Computed trials of a minibinder against a PASTA domain-containing protein

The target is a PASTA domain-containing protein from Eubacteriales, and the chain used here may be only one domain of it.

Target sequence: MDELLLTGMTLEDARIVLKEKGITEYEVVVTCPPRSAGLKAEDDFRVLLVNPNDSPMTVLVCKP

Starting binder sequence: SRALNKLIRVLSKMPKKMGEKILKQVVMAVMTLSKYIGPPPSKEDIRQVASDIVDFLAKQYGMDPNSQQVQELREAVIELMREEL

In silico complex, binder last:
């Protein structure tokens, strides 16, 4: 999968694309400043980066 | 831009294909932040997000996050985000 395919999408849209591609195992990691540890990913967060070679695949998102 | 030129110089020290991928990923991530992030982030916010981006990329490409190379990449991304956000 192209590393840039999902960048800029909402997490909601990224999940749809991943499901269409048959990718069901992936981890979502949040970057939100400051001290936002424990924030849960939400549907409107935006995809910044994808590591398709991690096991499972990892997706870095940000809060808008 | 000056920050983009610095980023390109830092990445030119890496294998060509790896540097090109990282450049595209950083630029697209920063453009996404610029387009969608709400209020302008503080300098500390920029450093935290830049660090998370670079640590993610370091893992993706098998780089030591404590290396001089990754530290230079982190500072270049911080500068780019300060210009763009």
């Amino acid at each position: 999968m192209d590393e840039l395919l999902l960048t800029g999408m909402t997490l909601e849209d990224a999940r749809i694309v991943l499901k269409e591609k048959g990718i069901t195992e992936y981890e979502v990691v949040v970057t939100c400043p400051p001290r936002s540890a424990g924030l849960k990913a939400e549907d409107d967060f935006r995809v910044l980066l994808v590591n398709p070679n991690d096991s499972p695949m990892t997706v870095l998102v940000c809060k808008p | 831009s000056r920050a983009l030129n610095k980023l390109i110089r830092v990445l030119s020290k890496m294998p060509k294909k790896m540097g090109e991928k990282i450049l595209k990923q950083v630029v697209m991530a920063v453009m996404t932040l610029s387009k969608y992030i709400g209020p302008p982030p503080s300098k500390e916010d920029i450093r935290q997000v830049a660090s998370d981006i670079v640590d993610f990329l370091a893992k993706q490409y098998g780089m030591d996050p404590n290396s001089q190379q990754v530290q230079e990449l982190r500072e270049a991304v911080i500068e780019l985000m300060r210009e763009e956000l």

Every structure and every verdict on binding below comes from computational prediction; nothing was measured at the bench.

Trial 1 makes two changes on the binder's helix 3, Q48H+I53M. In the starting design Q48 only grazes the target's T31, while I53 packs against the target's L48 and L49. The pair is predicted to be advantageous, and the design carrying it becomes the baseline. H48 now hydrogen-bonds to the backbone of the target's C32 and packs on C32, P33 and P34, while M53 keeps the same two leucines. Histidine is both polar and aromatic, which probably suits a proline-rich loop with exposed backbone, though the two changes were not separated here.

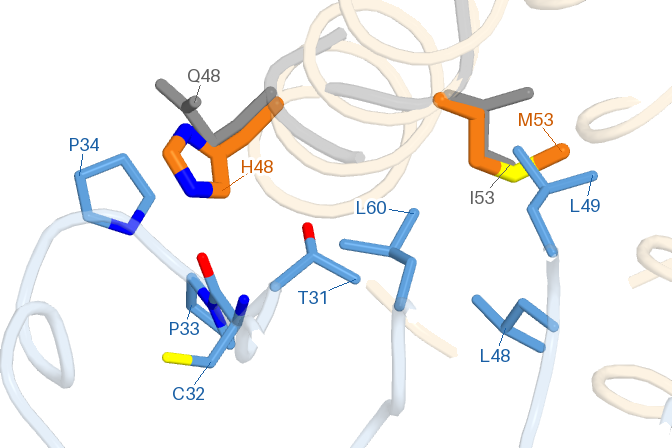
Close-up of Q48H and I53M, with the old side chains in gray, the new ones in orange and the target's residues, including C32, P33, P34, L48 and L49, in blue. Only one of the repeated predictions is pictured each time, with dashes for its possible hydrogen bonds; the text goes by what most predictions agree on, which may be fewer bonds.

Trial 2 combines K21V+Q25M+L33A on helix 2 with L57A on helix 3. K21 forms a salt bridge with the target's E3, Q25 touches E3 and L4, L33 packs on L48 and C62, and L57 packs on L49. The calculation strongly disfavors the set, and the baseline stays as it was. V21 and M25 do find the target's leucines, but A33 and A57 hardly reach the surface, and the binder's T32 and Y36 lose their contacts too. A likely contributor is the loss of nonpolar bulk at 33 and 57, although four simultaneous changes cannot be told apart.

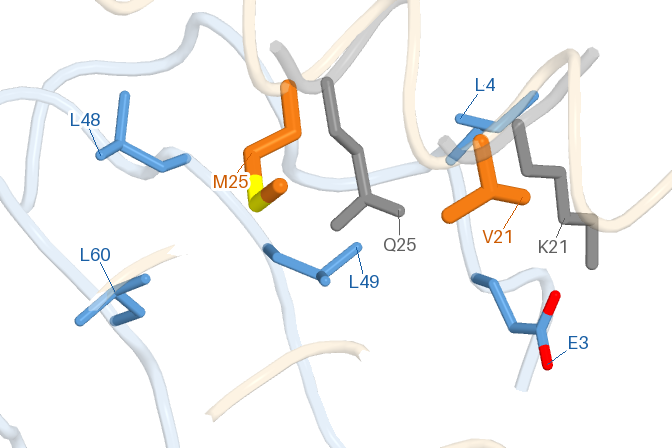
Close-up of K21V and Q25M, the old binder laid onto the new pose, with the target's E3, L4, L48, L49 and L60.

Trial 3 takes the baseline and applies A29L+H48Q+F56L+Q60W. A29 sits on helix 2 against the target's L48; the other three are on helix 3, where H48 holds the C32 to P34 loop, F56 packs on L49, V50, N51, T58 and L60, and Q60 packs on N51 and hydrogen-bonds to the backbone of V50. Predicted affinity falls sharply, and the baseline is kept. The model no longer places this binder reliably, so there are no new contacts to interpret. Replacing aromatic F56 with a smaller leucine may be part of the problem, but the blame cannot be divided.

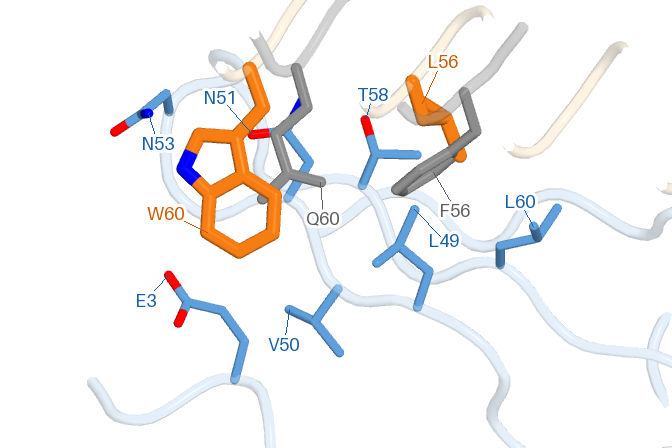
Close-up of F56L and Q60W, with the target's L49, V50, N51, T58 and L60 among the residues drawn.

Trial 4 changes two polar residues of helix 3, D52P+K59S. D52 hydrogen-bonds to the target's T31 and packs on it, and K59 forms a salt bridge with the target's D54. The modelled interaction gets weaker, so neither change is carried forward. P52 and S59 barely meet the target, and on helix 2 K21 loses its salt bridge with E3. Both original polar links are gone, and proline is also a poor fit within a helix; either could account for the decline.

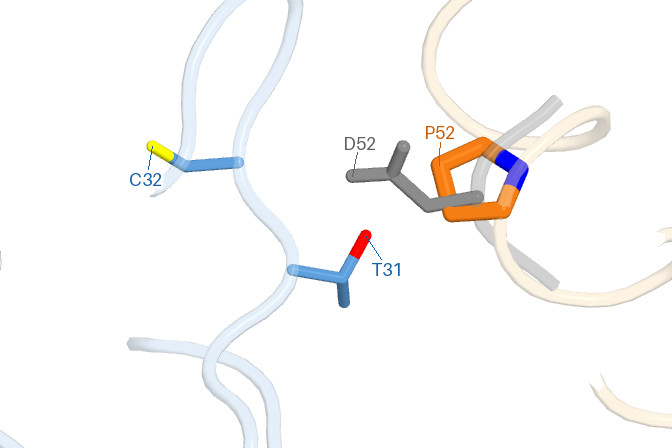
Close-up of D52P, with the target's T31 and C32.

Trial 5 is a single change on helix 2, Q25R, at a residue that packs on the target's E3 and L4. It is disfavored by the calculation, and Q25 stays in the baseline. Taken alone, the new contacts look richer: R25 forms a salt bridge with E3, hydrogen-bonds to the backbone of V50 and adds packing on L49. Yet K21 loses its own salt bridge with E3, K24 comes off L4, and Q60 gives up its bond to the V50 backbone. R25 probably competes with its neighbors for the same partners instead of adding to them.

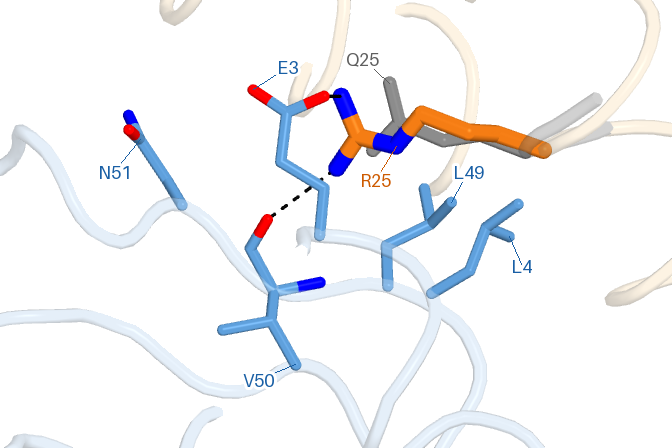
Close-up of Q25R, with the target's E3, L4, L49, V50 and N51.

Trial 6 removes one hydroxyl group, Y36F, at the end of helix 2, where Y36 packs on the target's R46. Predicted affinity decreases, and the baseline keeps its tyrosine. F36 still packs on R46, and the binder's M28 even picks up a contact with T7. The contacts therefore don't explain the drop; the lost polar group is the only chemical difference at this position.

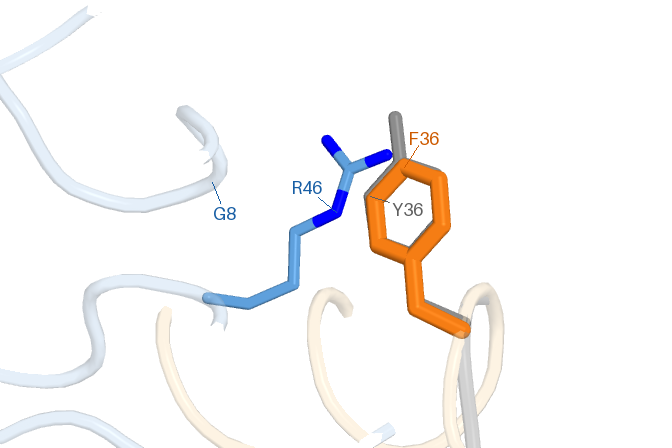
Close-up of Y36F, with the target's G8 and R46.

Trial 7 returns to helix 3 with H48N, testing the residue that packs on the target's C32, P33 and P34 and bonds to the C32 backbone. The change is predicted to be damaging, and H48 remains. N48 only brushes T31 and P34, and the hydrogen bond disappears. Asparagine is polar but smaller and not aromatic, so it probably cannot cover the prolines as histidine does.

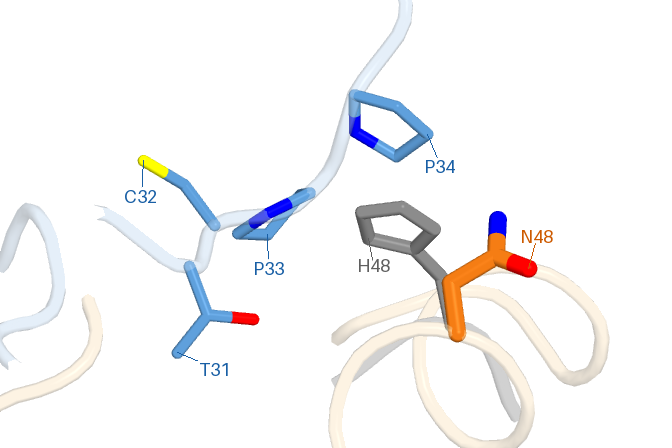
Close-up of H48N, with the target's T31, C32, P33 and P34.

Trial 8 places two acidic residues on helix 3, V49E+M53D. V49 lies beside the target's T31 with little real contact, while M53 packs on L48 and L49. The calculation strongly disfavors the pair, and the baseline is unchanged. No trustworthy placement of the binder emerges, so its contacts can't be read. Putting a negative charge against the target's leucines is a plausible cause, but V49E was changed at the same time.

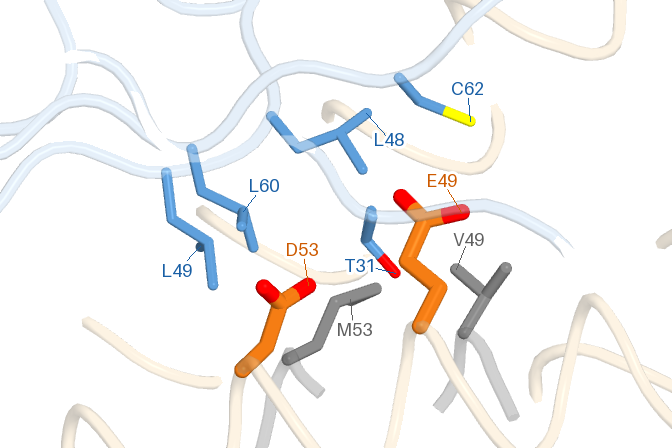
Close-up of V49E and M53D, the variant laid onto the earlier design's pose, with the target's T31, L48, L49, L60 and C62.

Trial 9 tries a nonpolar side chain in place of the same histidine, H48V, which would have to replace both its packing on C32, P33 and P34 and its bond to the C32 backbone. The modelled interaction weakens, and the histidine is retained. V48 packs on the target's R35 instead, while the neighboring V49 gains P33. Valine's side chain cannot hydrogen-bond, which may be why it falls short here.

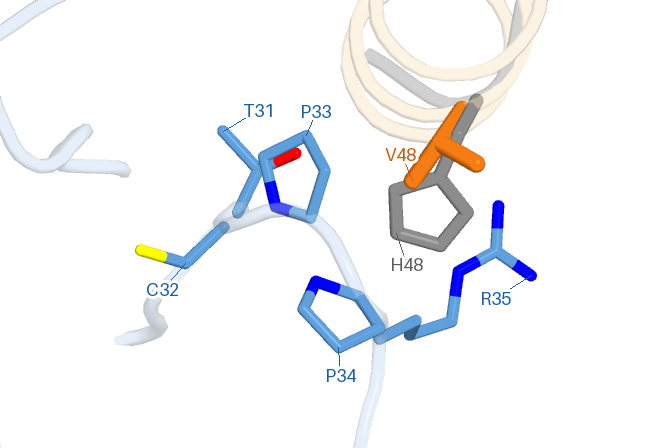
Close-up of H48V, with the target's T31, C32, P33, P34 and R35.

Trial 10 joins T32E on helix 2 with H48W+L57F+Y61N on helix 3. T32 packs on the target's G8 and L48, H48 holds the C32 to P34 loop, L57 packs on L49, and Y61 just touches E3. Predicted affinity drops steeply, and the baseline stands. The binder again has no dependable pose, so no contact can be credited or blamed. A charged glutamate replacing T32 near the nonpolar L48 is one possible cause among four.

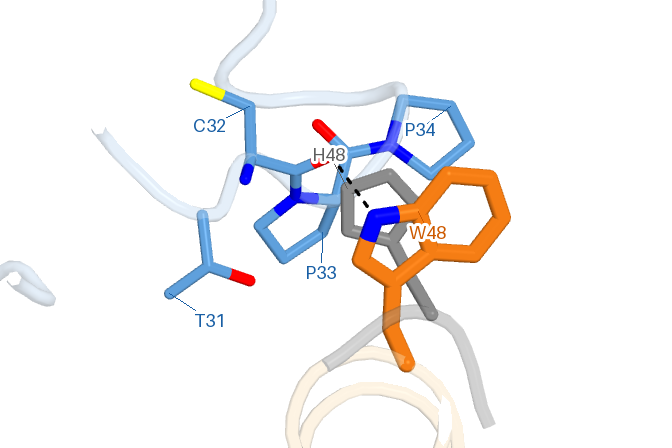
Close-up of H48W, with the target's T31, C32, P33 and P34.

Trial 11 makes a small increase in bulk on helix 2, A29V, where the alanine packs on the target's L48. This is disfavored by the calculation, and A29 stays. V29 reaches both L48 and L49, but K24 loses L4, Q25 loses E3 and M53 loses L48. The larger side chain probably disturbs its neighbors more than its own added contact repays.

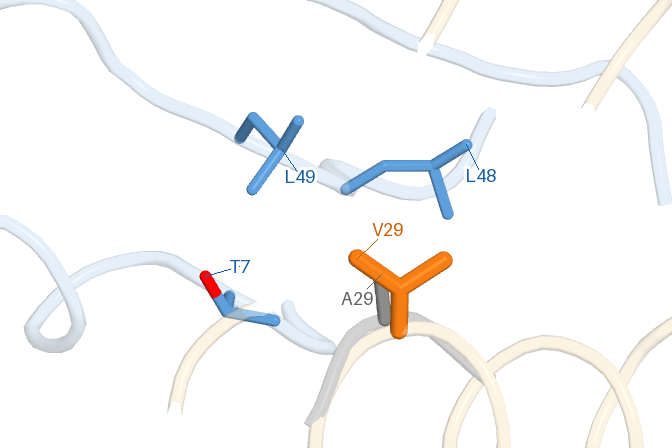
Close-up of A29V, with the target's T7, L48 and L49.

Trial 12 combines K21R+K24L+Y36F on helix 2 with P40R in the loop that follows. K21 forms a salt bridge with the target's E3, K24 packs on L4, Y36 packs on R46, and P40 has no steady contact with the target. The combination is predicted to be advantageous, and all four changes pass into the baseline. R21 now forms salt bridges with both D2 and E3, L24 and F36 keep their partners, and R40 still touches nothing steadily. A leucine against L4 is a sensible nonpolar match, but no single change can be given the credit. Y36F was unfavorable alone in trial 6, so its acceptance here depends on its company.

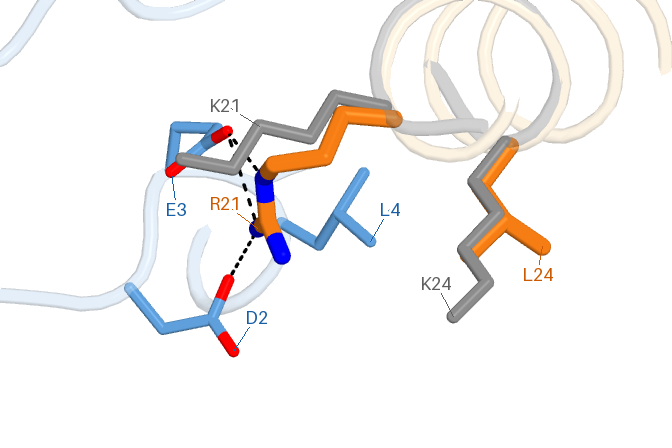
Close-up of K21R and K24L, with the target's D2, E3 and L4.

Trial 13 trims a long side chain on helix 3, M53S, where M53 packs on the target's L48 and L49. The prediction hardly moves, and the baseline keeps its methionine. S53 barely touches L48, L49 and L60. Losing that packing would be expected to cost something, and the contacts don't show what makes up for it.

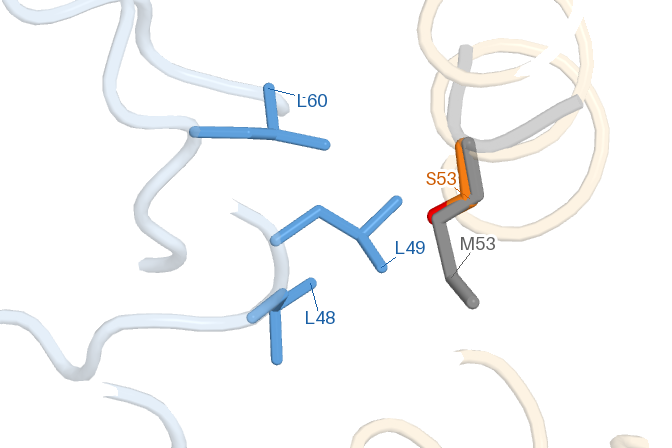
Close-up of M53S, with the target's L48, L49 and L60.

Trial 14 enlarges an aromatic residue on helix 3, F56W. F56 packs on the target's L49, V50, N51, T58 and L60. Predicted affinity decreases, and F56 is kept. W56 gains V29 and V59 but loses V50, and the binder's Q60 now makes a backbone hydrogen bond to N53. More partners do not bring a better prediction here; tryptophan may simply be too large for a site that phenylalanine already fills.

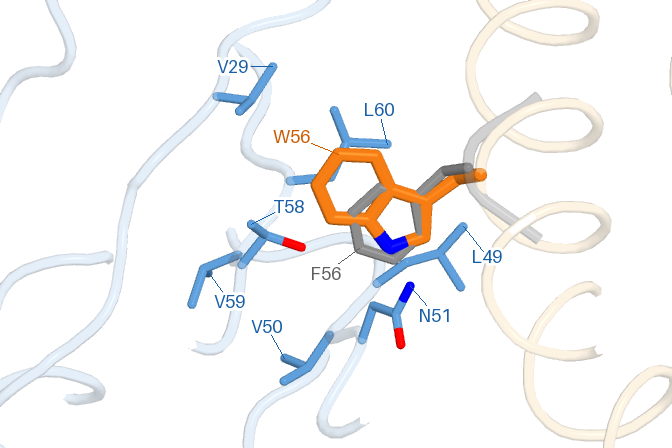
Close-up of F56W, with the target's V29, L49, V50, N51, T58, V59 and L60.

Trial 15 swaps an aromatic residue for an acidic one on helix 2, F36E, again facing the target's R46. The change is tolerated, with no clear gain or loss, and F36 stays in the baseline. E36 packs on R46 and adds a salt bridge with it. The attraction between opposite charges probably offsets the loss of the aromatic ring.

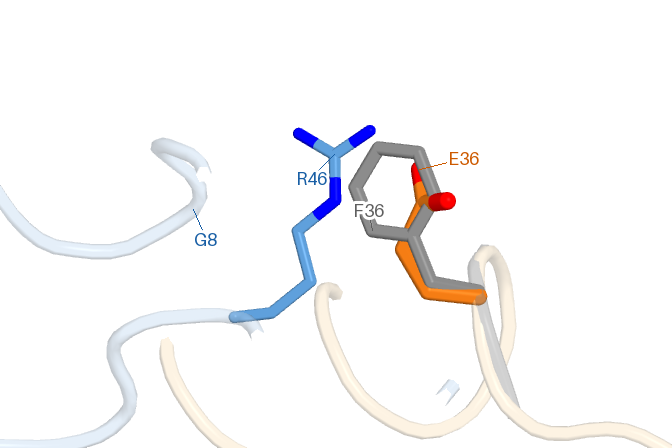
Close-up of F36E, with the target's G8 and R46.

Trial 16 isolates L57F on helix 3, where the leucine packs on the target's L49. The calculation disfavors it, and the leucine remains. F57 packs on the same L49, Q25 gains L49 and K59 packs on D54, but M53 loses L48. The bulkier ring may crowd the positions around it.

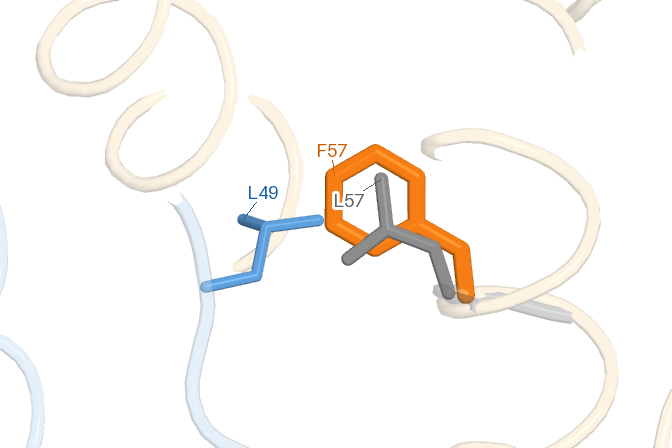
Close-up of L57F, with the target's L49.

Trial 17 pairs L24I on helix 2 with Q60W on helix 3. L24 packs on the target's L4, and Q60 packs on N51. The modelled interaction gets weaker, so both original residues stay. W60 spreads over E3, V50, N51 and P52, whereas I24 barely meets L4 and Q25 loses L4 as well. The thinner contact around L4 may outweigh what tryptophan gains, though the two changes were not tried apart.

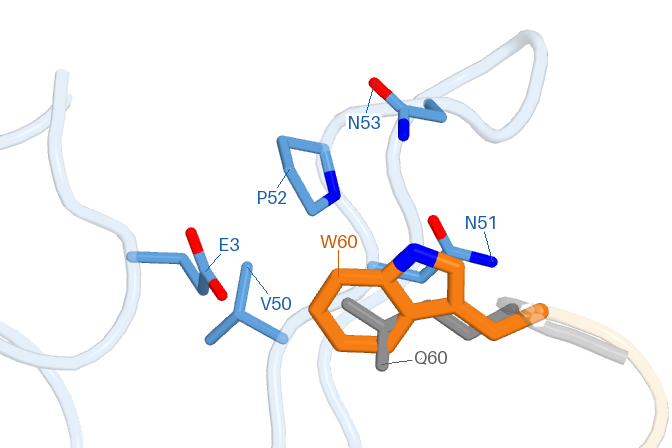
Close-up of Q60W, with the target's E3, V50, N51, P52 and N53.

Trial 18 removes a side chain at the start of helix 3, D45G, where D45 packs on the target's P33. It is favored by the calculation, and G45 enters the baseline. G45 itself barely touches P33 and P34, but the binder's I37 and P41 now pack on P33, and H48 hydrogen-bonds to S36. Taking away a charged side chain probably lets less polar neighbors settle against the proline.

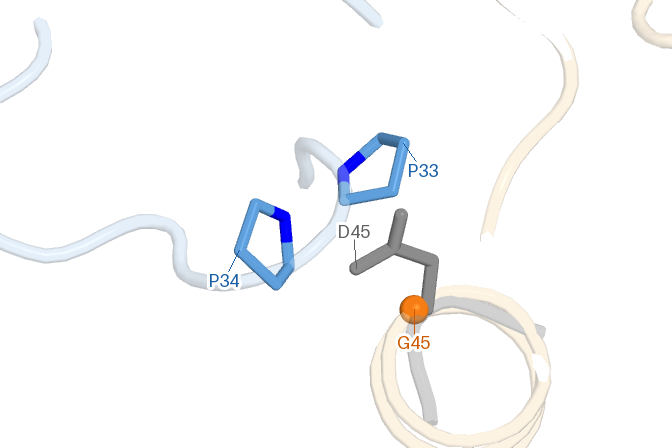
Close-up of D45G, with the target's P33 and P34.

Trial 19 makes four changes, Q25D+I37V+M53Y+L57F. Q25 packs on the target's E3 and L4, I37 in the loop packs on P33, M53 packs on L48 and L49, and L57 packs on L49. Predicted affinity falls heavily, and the baseline is unchanged. D25 now touches only L49, V37 shifts to P64, Y53 adds L60, and F57 stays on L49, while L24 and M28 both lose L4. An aspartate near the target's acidic E3 is a poor charge match and may contribute, as may L57F, which was already unfavorable alone.

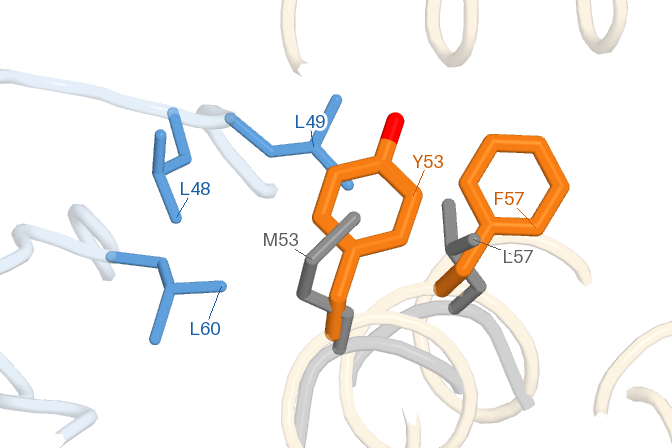
Close-up of M53Y and L57F, with the target's L48, L49 and L60.

The best design overall is therefore the one set by trial 18. It carries Q48H, I53M, K21R, K24L, Y36F, P40R and D45G, and is predicted to bind far better than the starting design.

Final binder sequence: SRALNKLIRVLSKMPKKMGERILLQVVMAVMTLSKFIGPRPSKEGIRHVASDMVDFLAKQYGMDPNSQQVQELREAVIELMREEL

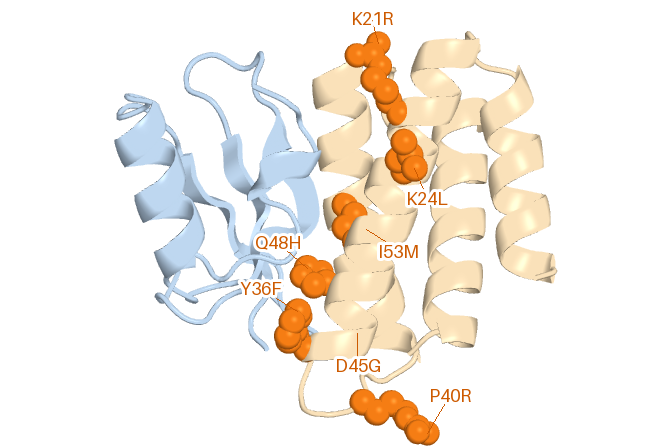
The whole final complex, with the target in pale blue, the binder in pale orange and the side chains that differ from the start shown as orange spheres.

What this target appears to want is a mostly nonpolar face with a few well-placed polar contacts. On helix 2, the predictions favor nonpolar residues at 24 and 28 against the target's L4, and a small alanine at 29 against L48, since valine there is disfavored. Q25 is best left alone: arginine is worse by itself, and methionine and aspartate appear only in failed combinations. T32 and L33 also pack on L48, but were altered only alongside other changes. Position 21 seems to suit a positive charge near D2 and E3, though this rests on combinations, and R21 has no steady contact in the final model.

On helix 3, F56 is the broadest nonpolar contact, reaching L49, V50, N51, T58 and L60; tryptophan is disfavored there, and leucine was tried only in a failing group. Leucine at 57 is preferred to phenylalanine. H48 serves the loop from C32 to S36, and both asparagine and valine are worse. D52 and K59 are worth keeping for their links to T31 and D54, with the caution that they were changed together. Q60 bonds to the V50 backbone, and tryptophan there has appeared only in losing pairs or groups.

Some positions are more forgiving. Serine does about as well as methionine at 53, and glutamate about as well as phenylalanine at 36, facing R46. Near P33, the predictions favor glycine over aspartate at 45, leaving I37 and P41 to make the contact. The main things to avoid are added bulk where the fit is already close, acidic residues near E3 or the target's leucines, and judging a change by its own new contacts while its neighbors lose theirs.